# Designing a minibinder against a Nocardioides WXG100 protein

A tryptophan on one of the target's helices sits amid the site studied here, its broad indole ring offering both a nonpolar face and a hydrogen-bond donor. The target is a WXG100 family type VII secretion protein from an unclassified Nocardioides, and the binder has 78 residues. All structures and binding effects here are computed, not measured.

Target: MNIRIDPARITSGADAIASRAADMAVRRLAIERSVDSLLTGWRGDAAAAFEAQWQEWRADADRVIDGLAASTDALRCARDDLSSGDVSVGETQDRIRGRLG

Starting binder: MSEEDIEKVAKLLGIDKEEAKEILEELEKEGKIPKSDDEIDYSVAVIEQTRKILKNGKDEEKVEKAFELAERIIKALA

Structure prediction before any mutation:
């Protein structure tokens, strides 16, 4: 196994995760707008229960999206540290491995 | 769980019966299969299931499925 990590591959991985987070954020907002529209024409206890589920869903979805953003930041920081020579290769690899898996 | 339940969820979400069966198996493990025939009750149950998937947050394929199911439910109810 090659112990060297290519900065271009780190950049590609971070960009893929960032793109996924952006896609999820757009979808979460579209979902919220659709639910608001649906609930405007829908009244009663069932509508209130449905809305309560979506408020919790949104909070959980935001938590996932925030986690992806944090992973993106960690990868980019590790790449920058590696390029600057401020950290050892071993320390950078351990950080990336912990974040990815 | 019954074939009627599987067909109802498949029709509601616009998915095939195999996917519908998988969703119902998860609901059955939680004791959350609705006793009514009301599509709204099934929609609430499926959304609650997607919340549980999102709370785990570790499996990217399951998280993607949670977003897809949410989008399908909204489409079905609109």
């Amino acid at each position: 196994m090659n112990i060297r990590i290519d900065p271009a591959r780190i950049t590609s991985g971070a960009d893929a995760i960032a793109s996924r987070a952006a896609d999820m954020a757009v979808r979460r907002l579209a979902i919220e707008r659709s639910v608001d529209s649906l609930l405007t024409g829908w009244r009663g206890d069932a509508a209130a229960a449905f809305e309560a589920q979506w408020q919790e869903w949104r909070a959980d979805a935001d938590r996932v999206i925030d986690g992806l953003a944090a992973s993106t930041d960690a990868l980019r920081c590790a790449r920058d540290d590696l390029s600057s020579g401020d950290v050892s290769v071993g320390e950078t690899q351990d950080r990336i491995r912990g974040r990815l898996g | 769980m019954s074939e009627e339940d599987i067909e109802k969820v498949a029709k509601l979400l616009g998915i095939d019966k195999e996917e519908a069966k998988e969703i119902l198996e998860e609901l059955e493990k939680e004791g959350k299969i609705p006793k009514s025939d009301d599509e709204i009750d099934y929609s609430v149950a499926v959304i609650e299931q997607t919340r549980k998937i999102l709370k785990n947050g570790k499996d990217e394929e399951k998280v993607e499925k949670a977003f897809e199911l949410a989008e399908r439910i909204i489409k079905a109810l609109a």

The binder meets the site with helices 3 and 4. Each step mutates the parent, the best design so far, and is compared with it. Mutated residues are always the binder's.

## Isoleucine in place of Thr50, leucine in place of Ala70

Can larger side chains fit around the target's Trp57? Thr50 on helix 3 hydrogen-bonds to it, and Ala70 on helix 4 touches it.

The calculation strongly disfavors the pair and finds no reliable pose. Crowding or the missing hydroxyl could be responsible.

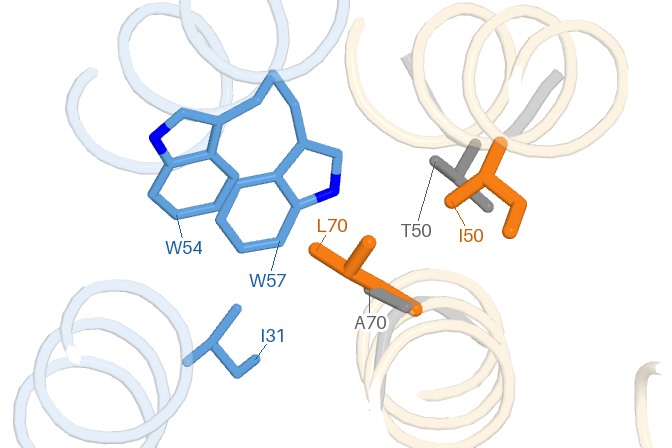
Isoleucine at 50 and leucine at 70 near Ile31, Trp54 and Trp57, with old side chains gray, new ones orange and target residues blue. Throughout, dashed lines are the polar contacts of just the one model drawn; the text follows the consensus of the predictions, so the two can differ.

## Valine in place of Ile47, arginine in place of Lys55

What do two conservative mutations on helix 3 do? Ile47 rests against the target's Gln53 and Trp57, while Lys55 grazes Asp60.

Computed binding is about unchanged, so the parent stays. Val47 also reaches Trp54, and Arg55 forms a salt bridge with Asp60, without net benefit.

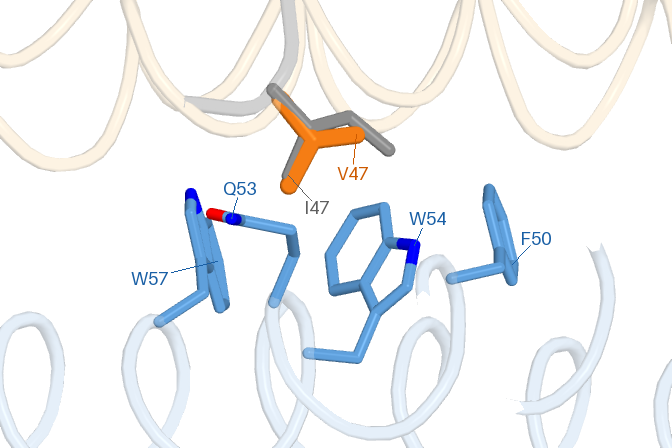
Valine at 47 with the target's Phe50, Gln53, Trp54 and Trp57.

## Proline in place of Glu68

Does a peripheral position in helix 4 accept proline? Glu68 only brushes the target's Arg27.

The mutant is predicted to bind far worse, with no dependable placement. Proline lacks a backbone NH and probably distorts the middle of this helix.

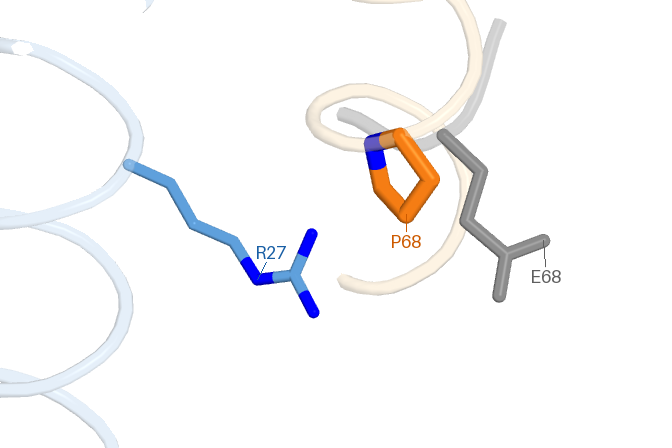
Proline at 68 near the target's Arg27.

## Serine in place of Val44, glutamine in place of Glu64

How do neutral polar groups fare here? Val44 lies against the target's Phe50, and Glu64 forms a salt bridge with Arg27.

The design falls far behind in the prediction, and its position is uncertain. A nonpolar contact and a charge are removed together, so either could matter.

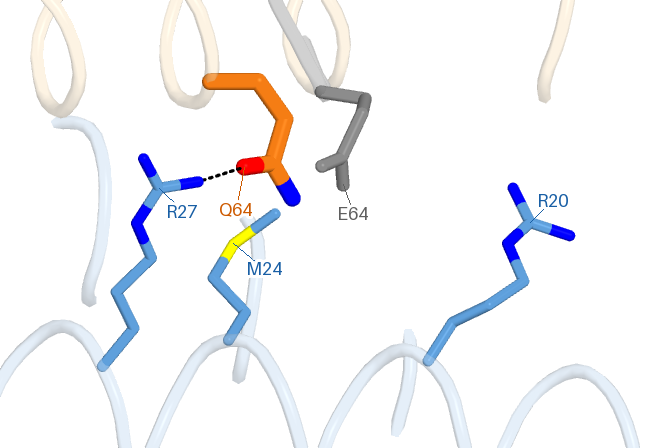
Glutamine at 64 with the target's Arg20, Met24 and Arg27.

## Valine in place of Glu64, lysine in place of Leu77

What if helix 4 loses one charge and gains another? Glu64 pairs with the target's Arg27, and Leu77 touches Leu38 and Phe50.

Computed binding drops sharply, leaving no trustworthy pose. Losing the acid may hurt, as may putting a charge on a nonpolar patch.

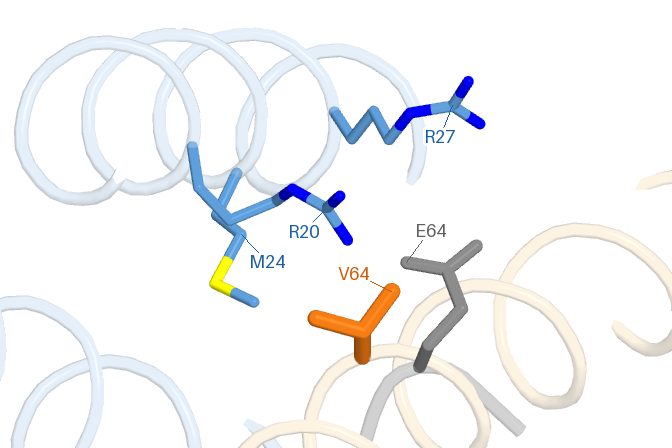
Valine at 64 with the target's Arg20, Met24 and Arg27.

## Lysine in place of Arg51

Are these basic residues interchangeable? Arg51 hydrogen-bonds to the target's Gln53, lies along Glu56 and Trp57, and pairs with Asp60.

The prediction is roughly level, and the parent is retained. Lys51 keeps the hydrogen bond but pairs with Glu56, while the binder's Lys55 takes over Asp60, close to the like-charged Arg63. Rearranged charge pairs seem to compensate.

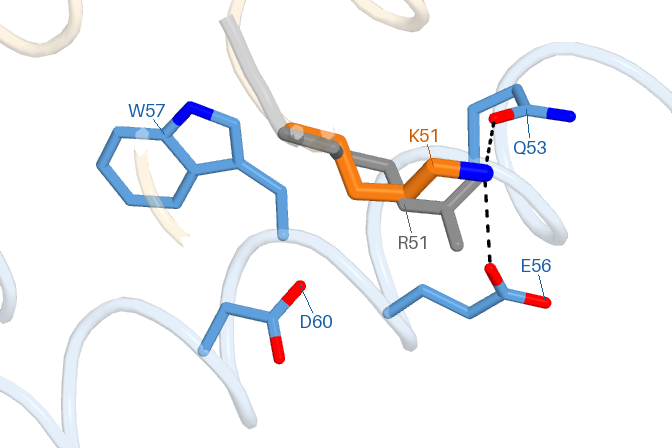
Lysine at 51 with the target's Gln53, Glu56, Trp57 and Asp60.

## Valine in place of Leu54, isoleucine in place of Phe67

Can two nonpolar residues shrink? Leu54 touches the target's Trp57, Asp60, Ala61 and Val64, while Phe67 spans Met24, Arg27, Trp57 and Ala61.

The modelled interaction gets much weaker, with no convincing arrangement. The smaller side chains may leave gaps beside Trp57.

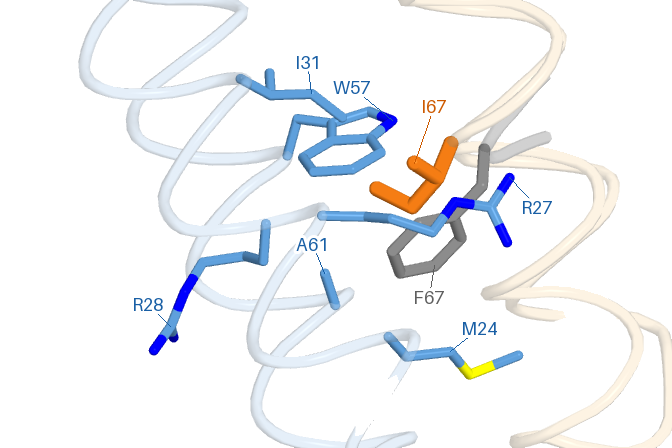
Isoleucine at 67, laid onto the parent's pose, with the target's Met24, Arg27, Trp57 and Ala61.

## Glutamine in place of Glu71

Can an amide stand in for an acid? Glu71 forms a salt bridge with the target's Arg27 and touches Ile31.

Computed binding goes down. Gln71 still touches Ile31 and hydrogen-bonds to Arg27, which suggests that the charge itself contributes.

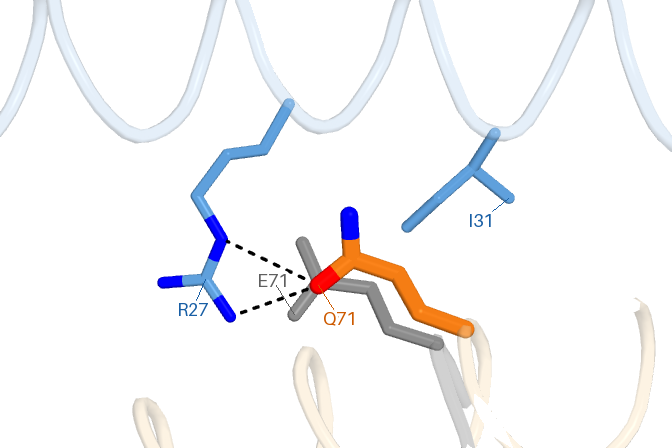
Glutamine at 71 with the target's Arg27 and Ile31.

## Histidine in place of Ile40

How does a ring fare at this end of helix 3? Ile40 leans on Trp42 in a target loop.

The calculation favors the mutation, and this design becomes the parent. His40 still meets Trp42, perhaps suiting it as an aromatic partner. The binder's Leu77 now reaches Trp42 too, and Phe67 reaches Arg28, although Arg51 loses its bridge to Asp60 and Leu54 leaves Val64.

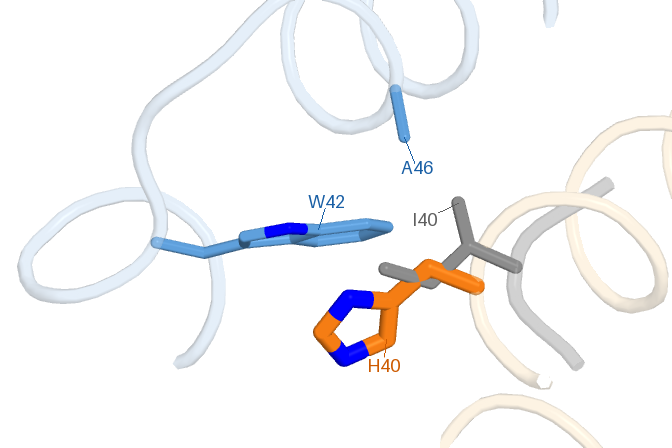
Histidine at 40 with the target's Trp42 and Ala46.

## Isoleucine in place of both His40 and Phe67

What happens without these two rings? His40 touches the target's Trp42, and Phe67 meets Met24, Arg27, Arg28, Trp57 and Ala61.

The design is predicted to bind far worse and cannot be placed reliably. It differs from the well-placed starting binder only at 67, which implicates that mutation. Isoleucine probably cannot span the surface the phenyl ring covers.

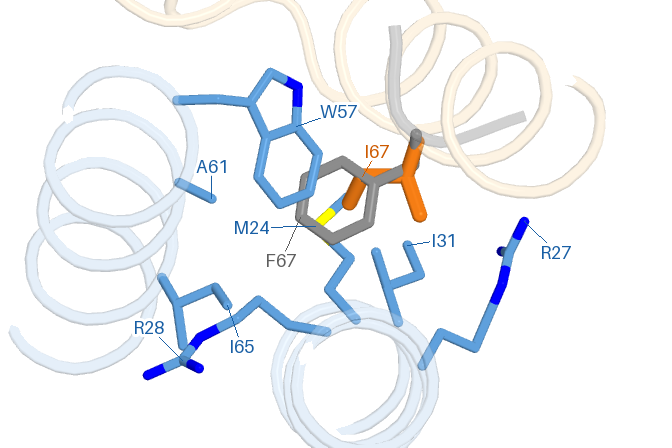
Isoleucine at 67 among the target's Met24, Arg27, Arg28, Trp57 and Ala61.

## Valine in place of Leu54

What does this mutation do alone? Leu54 touches the target's Trp57, Asp60 and Ala61 and makes a backbone hydrogen bond with Arg63.

It comes out behind in the prediction. Val54 keeps the same neighbors but loses the hydrogen bond. Shorter and less suited to helices, valine may fit less snugly.

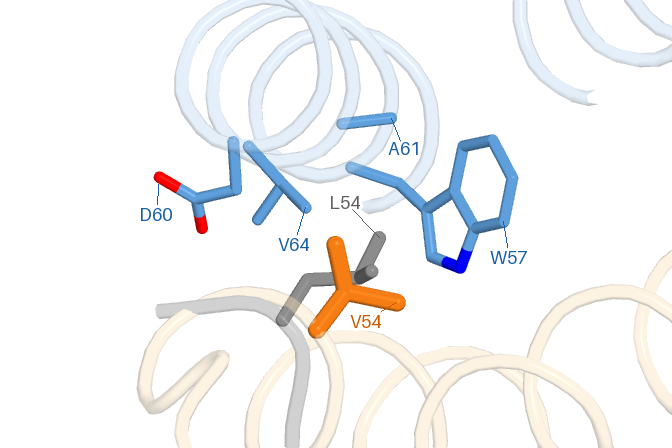
Valine at 54 with the target's Trp57, Asp60, Ala61 and Val64.

## Glutamine in place of Glu68

Does this charge matter? Glu68 has only marginal contact with the target's Arg27.

Computed binding holds about steady, and the parent stays. Gln68 is just as peripheral, suggesting that proline's earlier effect came through the backbone.

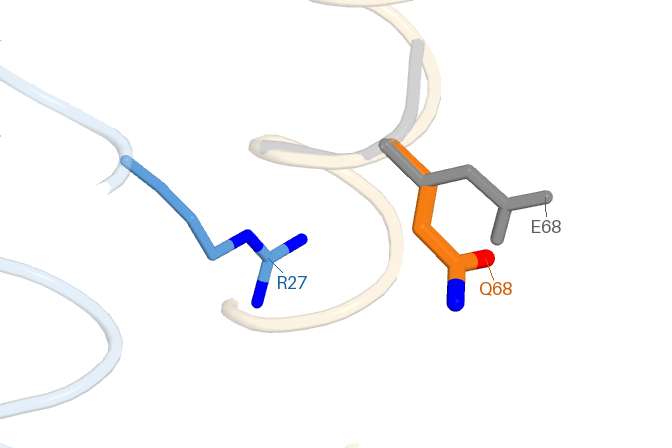
Glutamine at 68 near the target's Arg27.

## Proline in place of Ile74, glutamine in place of Ala78

How does the binder's C-terminal end respond? Ile74 touches the target's Ile31, Ser34 and Val35, and Ala78 skims Leu38.

The modelled interaction gets stronger, making this the new parent. Pro74 meets Ser34, Val35 and Leu38, Gln78 hydrogen-bonds to the backbone of Ser34, and the binder's Ala70 gains Ile31. Proline may be easier to accommodate in a helix's last turn, but neither mutation can be credited alone.

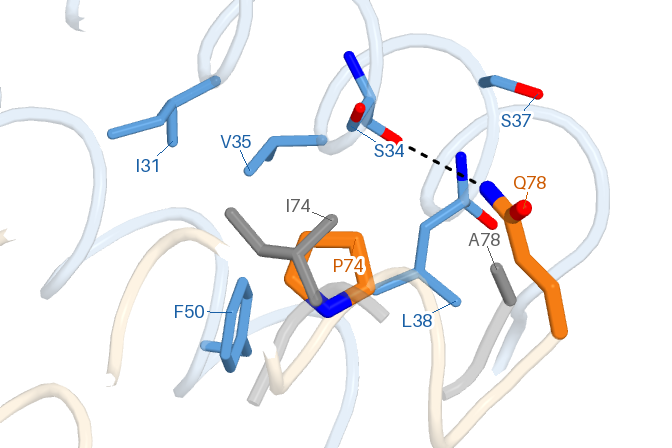
Proline at 74 and glutamine at 78 with the target's Ile31, Ser34, Val35 and Leu38.

## Methionine in place of His40, tyrosine in place of Glu71

Can less polar side chains serve here? His40 contacts the target's Trp42, while Glu71 pairs with Arg27 and touches Ile31.

The calculation disfavors the combination. Met40 touches Trp42 and Ala46, and Tyr71 keeps Ile31 but loses Arg27. The missing salt bridge fits the earlier glutamine result, though losing histidine may also count.

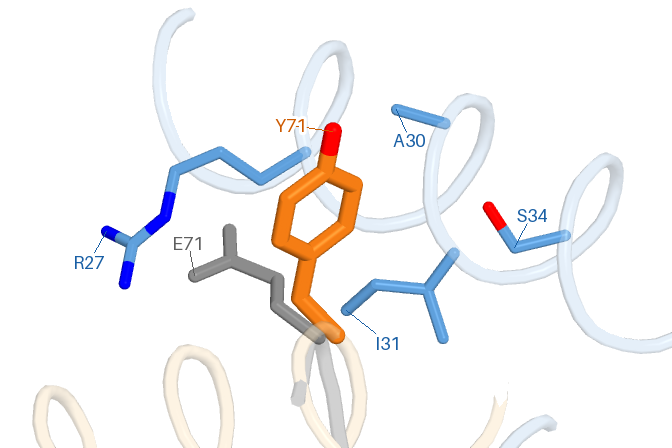
Tyrosine at 71 with the target's Arg27, Ala30, Ile31 and Ser34.

## Aspartate in place of Glu64, tyrosine in place of Phe67

What do a shorter acid and an added hydroxyl do? Glu64 pairs with the target's Arg27, and Phe67 lies between Met24, Arg27, Arg28, Trp57 and Ala61.

Computed binding goes down. Asp64 switches to Arg20, while Tyr67 adds Ile31 and a hydrogen bond to the backbone of Met24. The binder's Pro74 loses Leu38. Giving up the Arg27 bridge or burying a hydroxyl may outweigh the additions.

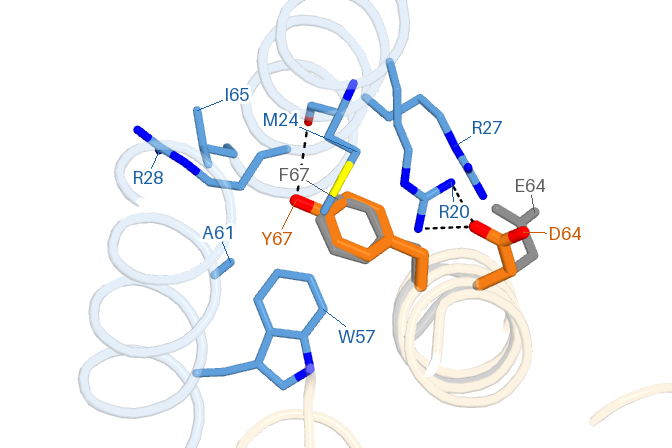
Aspartate at 64 and tyrosine at 67 with the target's Arg20, Met24, Arg27 and Trp57.

## Arginine in place of Val44, lysine in place of Arg51

Is there room for another charge on helix 3? Val44 nestles against the target's Ala46, Ala49 and Phe50, and Arg51 contacts Gln53, Glu56 and Trp57.

The design comes out far behind in the prediction, and the pose shifts. Arg44 meets Trp42 and Phe50, Lys51 pairs with Glu56, and the binder's Pro74 and Leu77 both leave Leu38. Lysine alone was neutral earlier, so the bulky, charged Arg44 is the likelier cause.

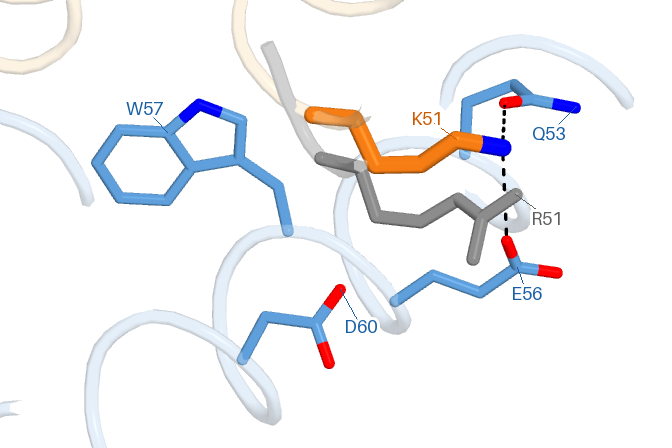
Lysine at 51 with the target's Gln53, Glu56, Trp57 and Asp60.

## Methionine in place of Asp41, threonine in place of Gln78

What happens at the two ends of the interface? Asp41 hardly reaches the target's Ala46, and Gln78 hydrogen-bonds to the backbone of Ser34.

The modelled interaction gets weaker. Met41 settles against Ala46, but Thr78 only grazes Leu38, which Pro74 no longer touches. Threonine may be too short to reach Ser34.

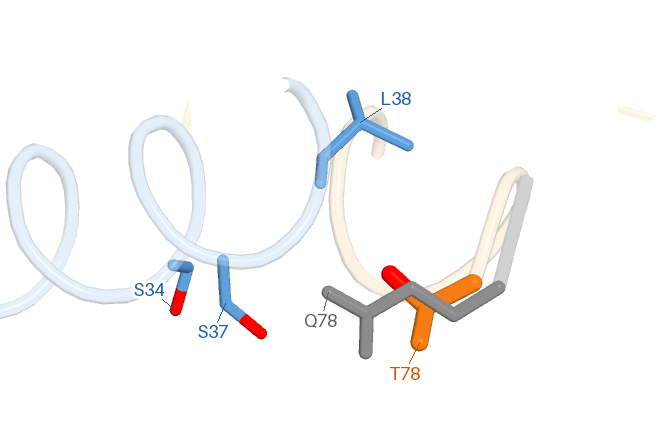
Threonine at 78 with the target's Ser34, Ser37 and Leu38.

## Isoleucine in place of Lys32, methionine in place of Ile47

How do a loop mutation and an unbranched side chain combine? Lys32 has no lasting target contact, while Ile47 touches the target's Phe50, Gln53 and Trp57.

The design is predicted to bind better and is kept. Met47 adds Trp54, the binder's Gln78 gains a hydrogen bond to Ser37, and Ile32 stays clear of the target. Flexible methionine may fit these aromatics well, but Val47 also reached Trp54 without a gain, and Ile32 could act indirectly.

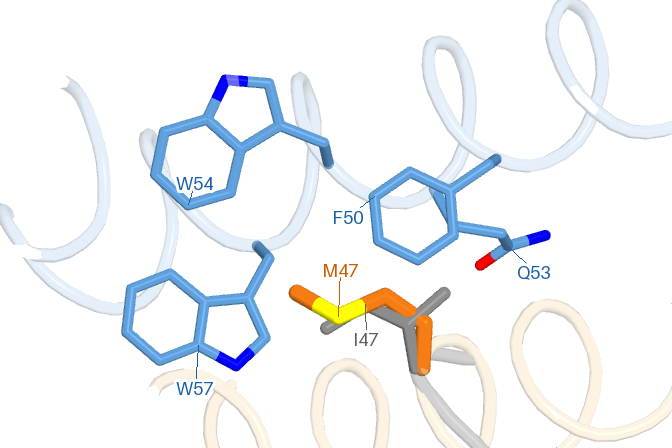
Methionine at 47 with the target's Phe50, Gln53, Trp54 and Trp57.

## What this target wants from a binder

The best design carries Ile32, His40, Met47, Pro74 and Gln78. It has a confidently modelled interface and is predicted to bind far better than the start.

Final binder: MSEEDIEKVAKLLGIDKEEAKEILEELEKEGIIPKSDDEHDYSVAVMEQTRKILKNGKDEEKVEKAFELAERIPKALQ

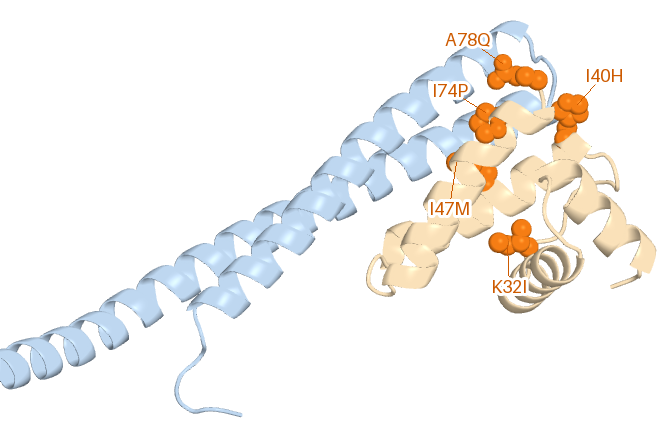
The final complex, with the target pale blue, the binder pale orange and side chains that differ from the start as orange spheres.

Around the target's Trp57, the predictions favor phenylalanine at binder position 67 and leucine at 54. Methionine at 47, threonine at 50 and alanine at 70 complete this cluster, though each was tested only alongside another mutation.

Toward the target's Trp42, Phe50 and Leu38, they favor histidine at 40 and appear to prefer nonpolar residues at 44 and 77. Proline at 74 and glutamine at 78 are favored as a pair. The target's Arg27 is best met by glutamate at 71 and probably at 64, whereas 51 accepts either arginine or lysine and 68 needs no charge.

The predictions argue against shrinking 54 or 67, neutralizing 71 and placing proline mid-helix. Less certainly, they disfavor bulk at 50 and 70 and charge at 44 or 77.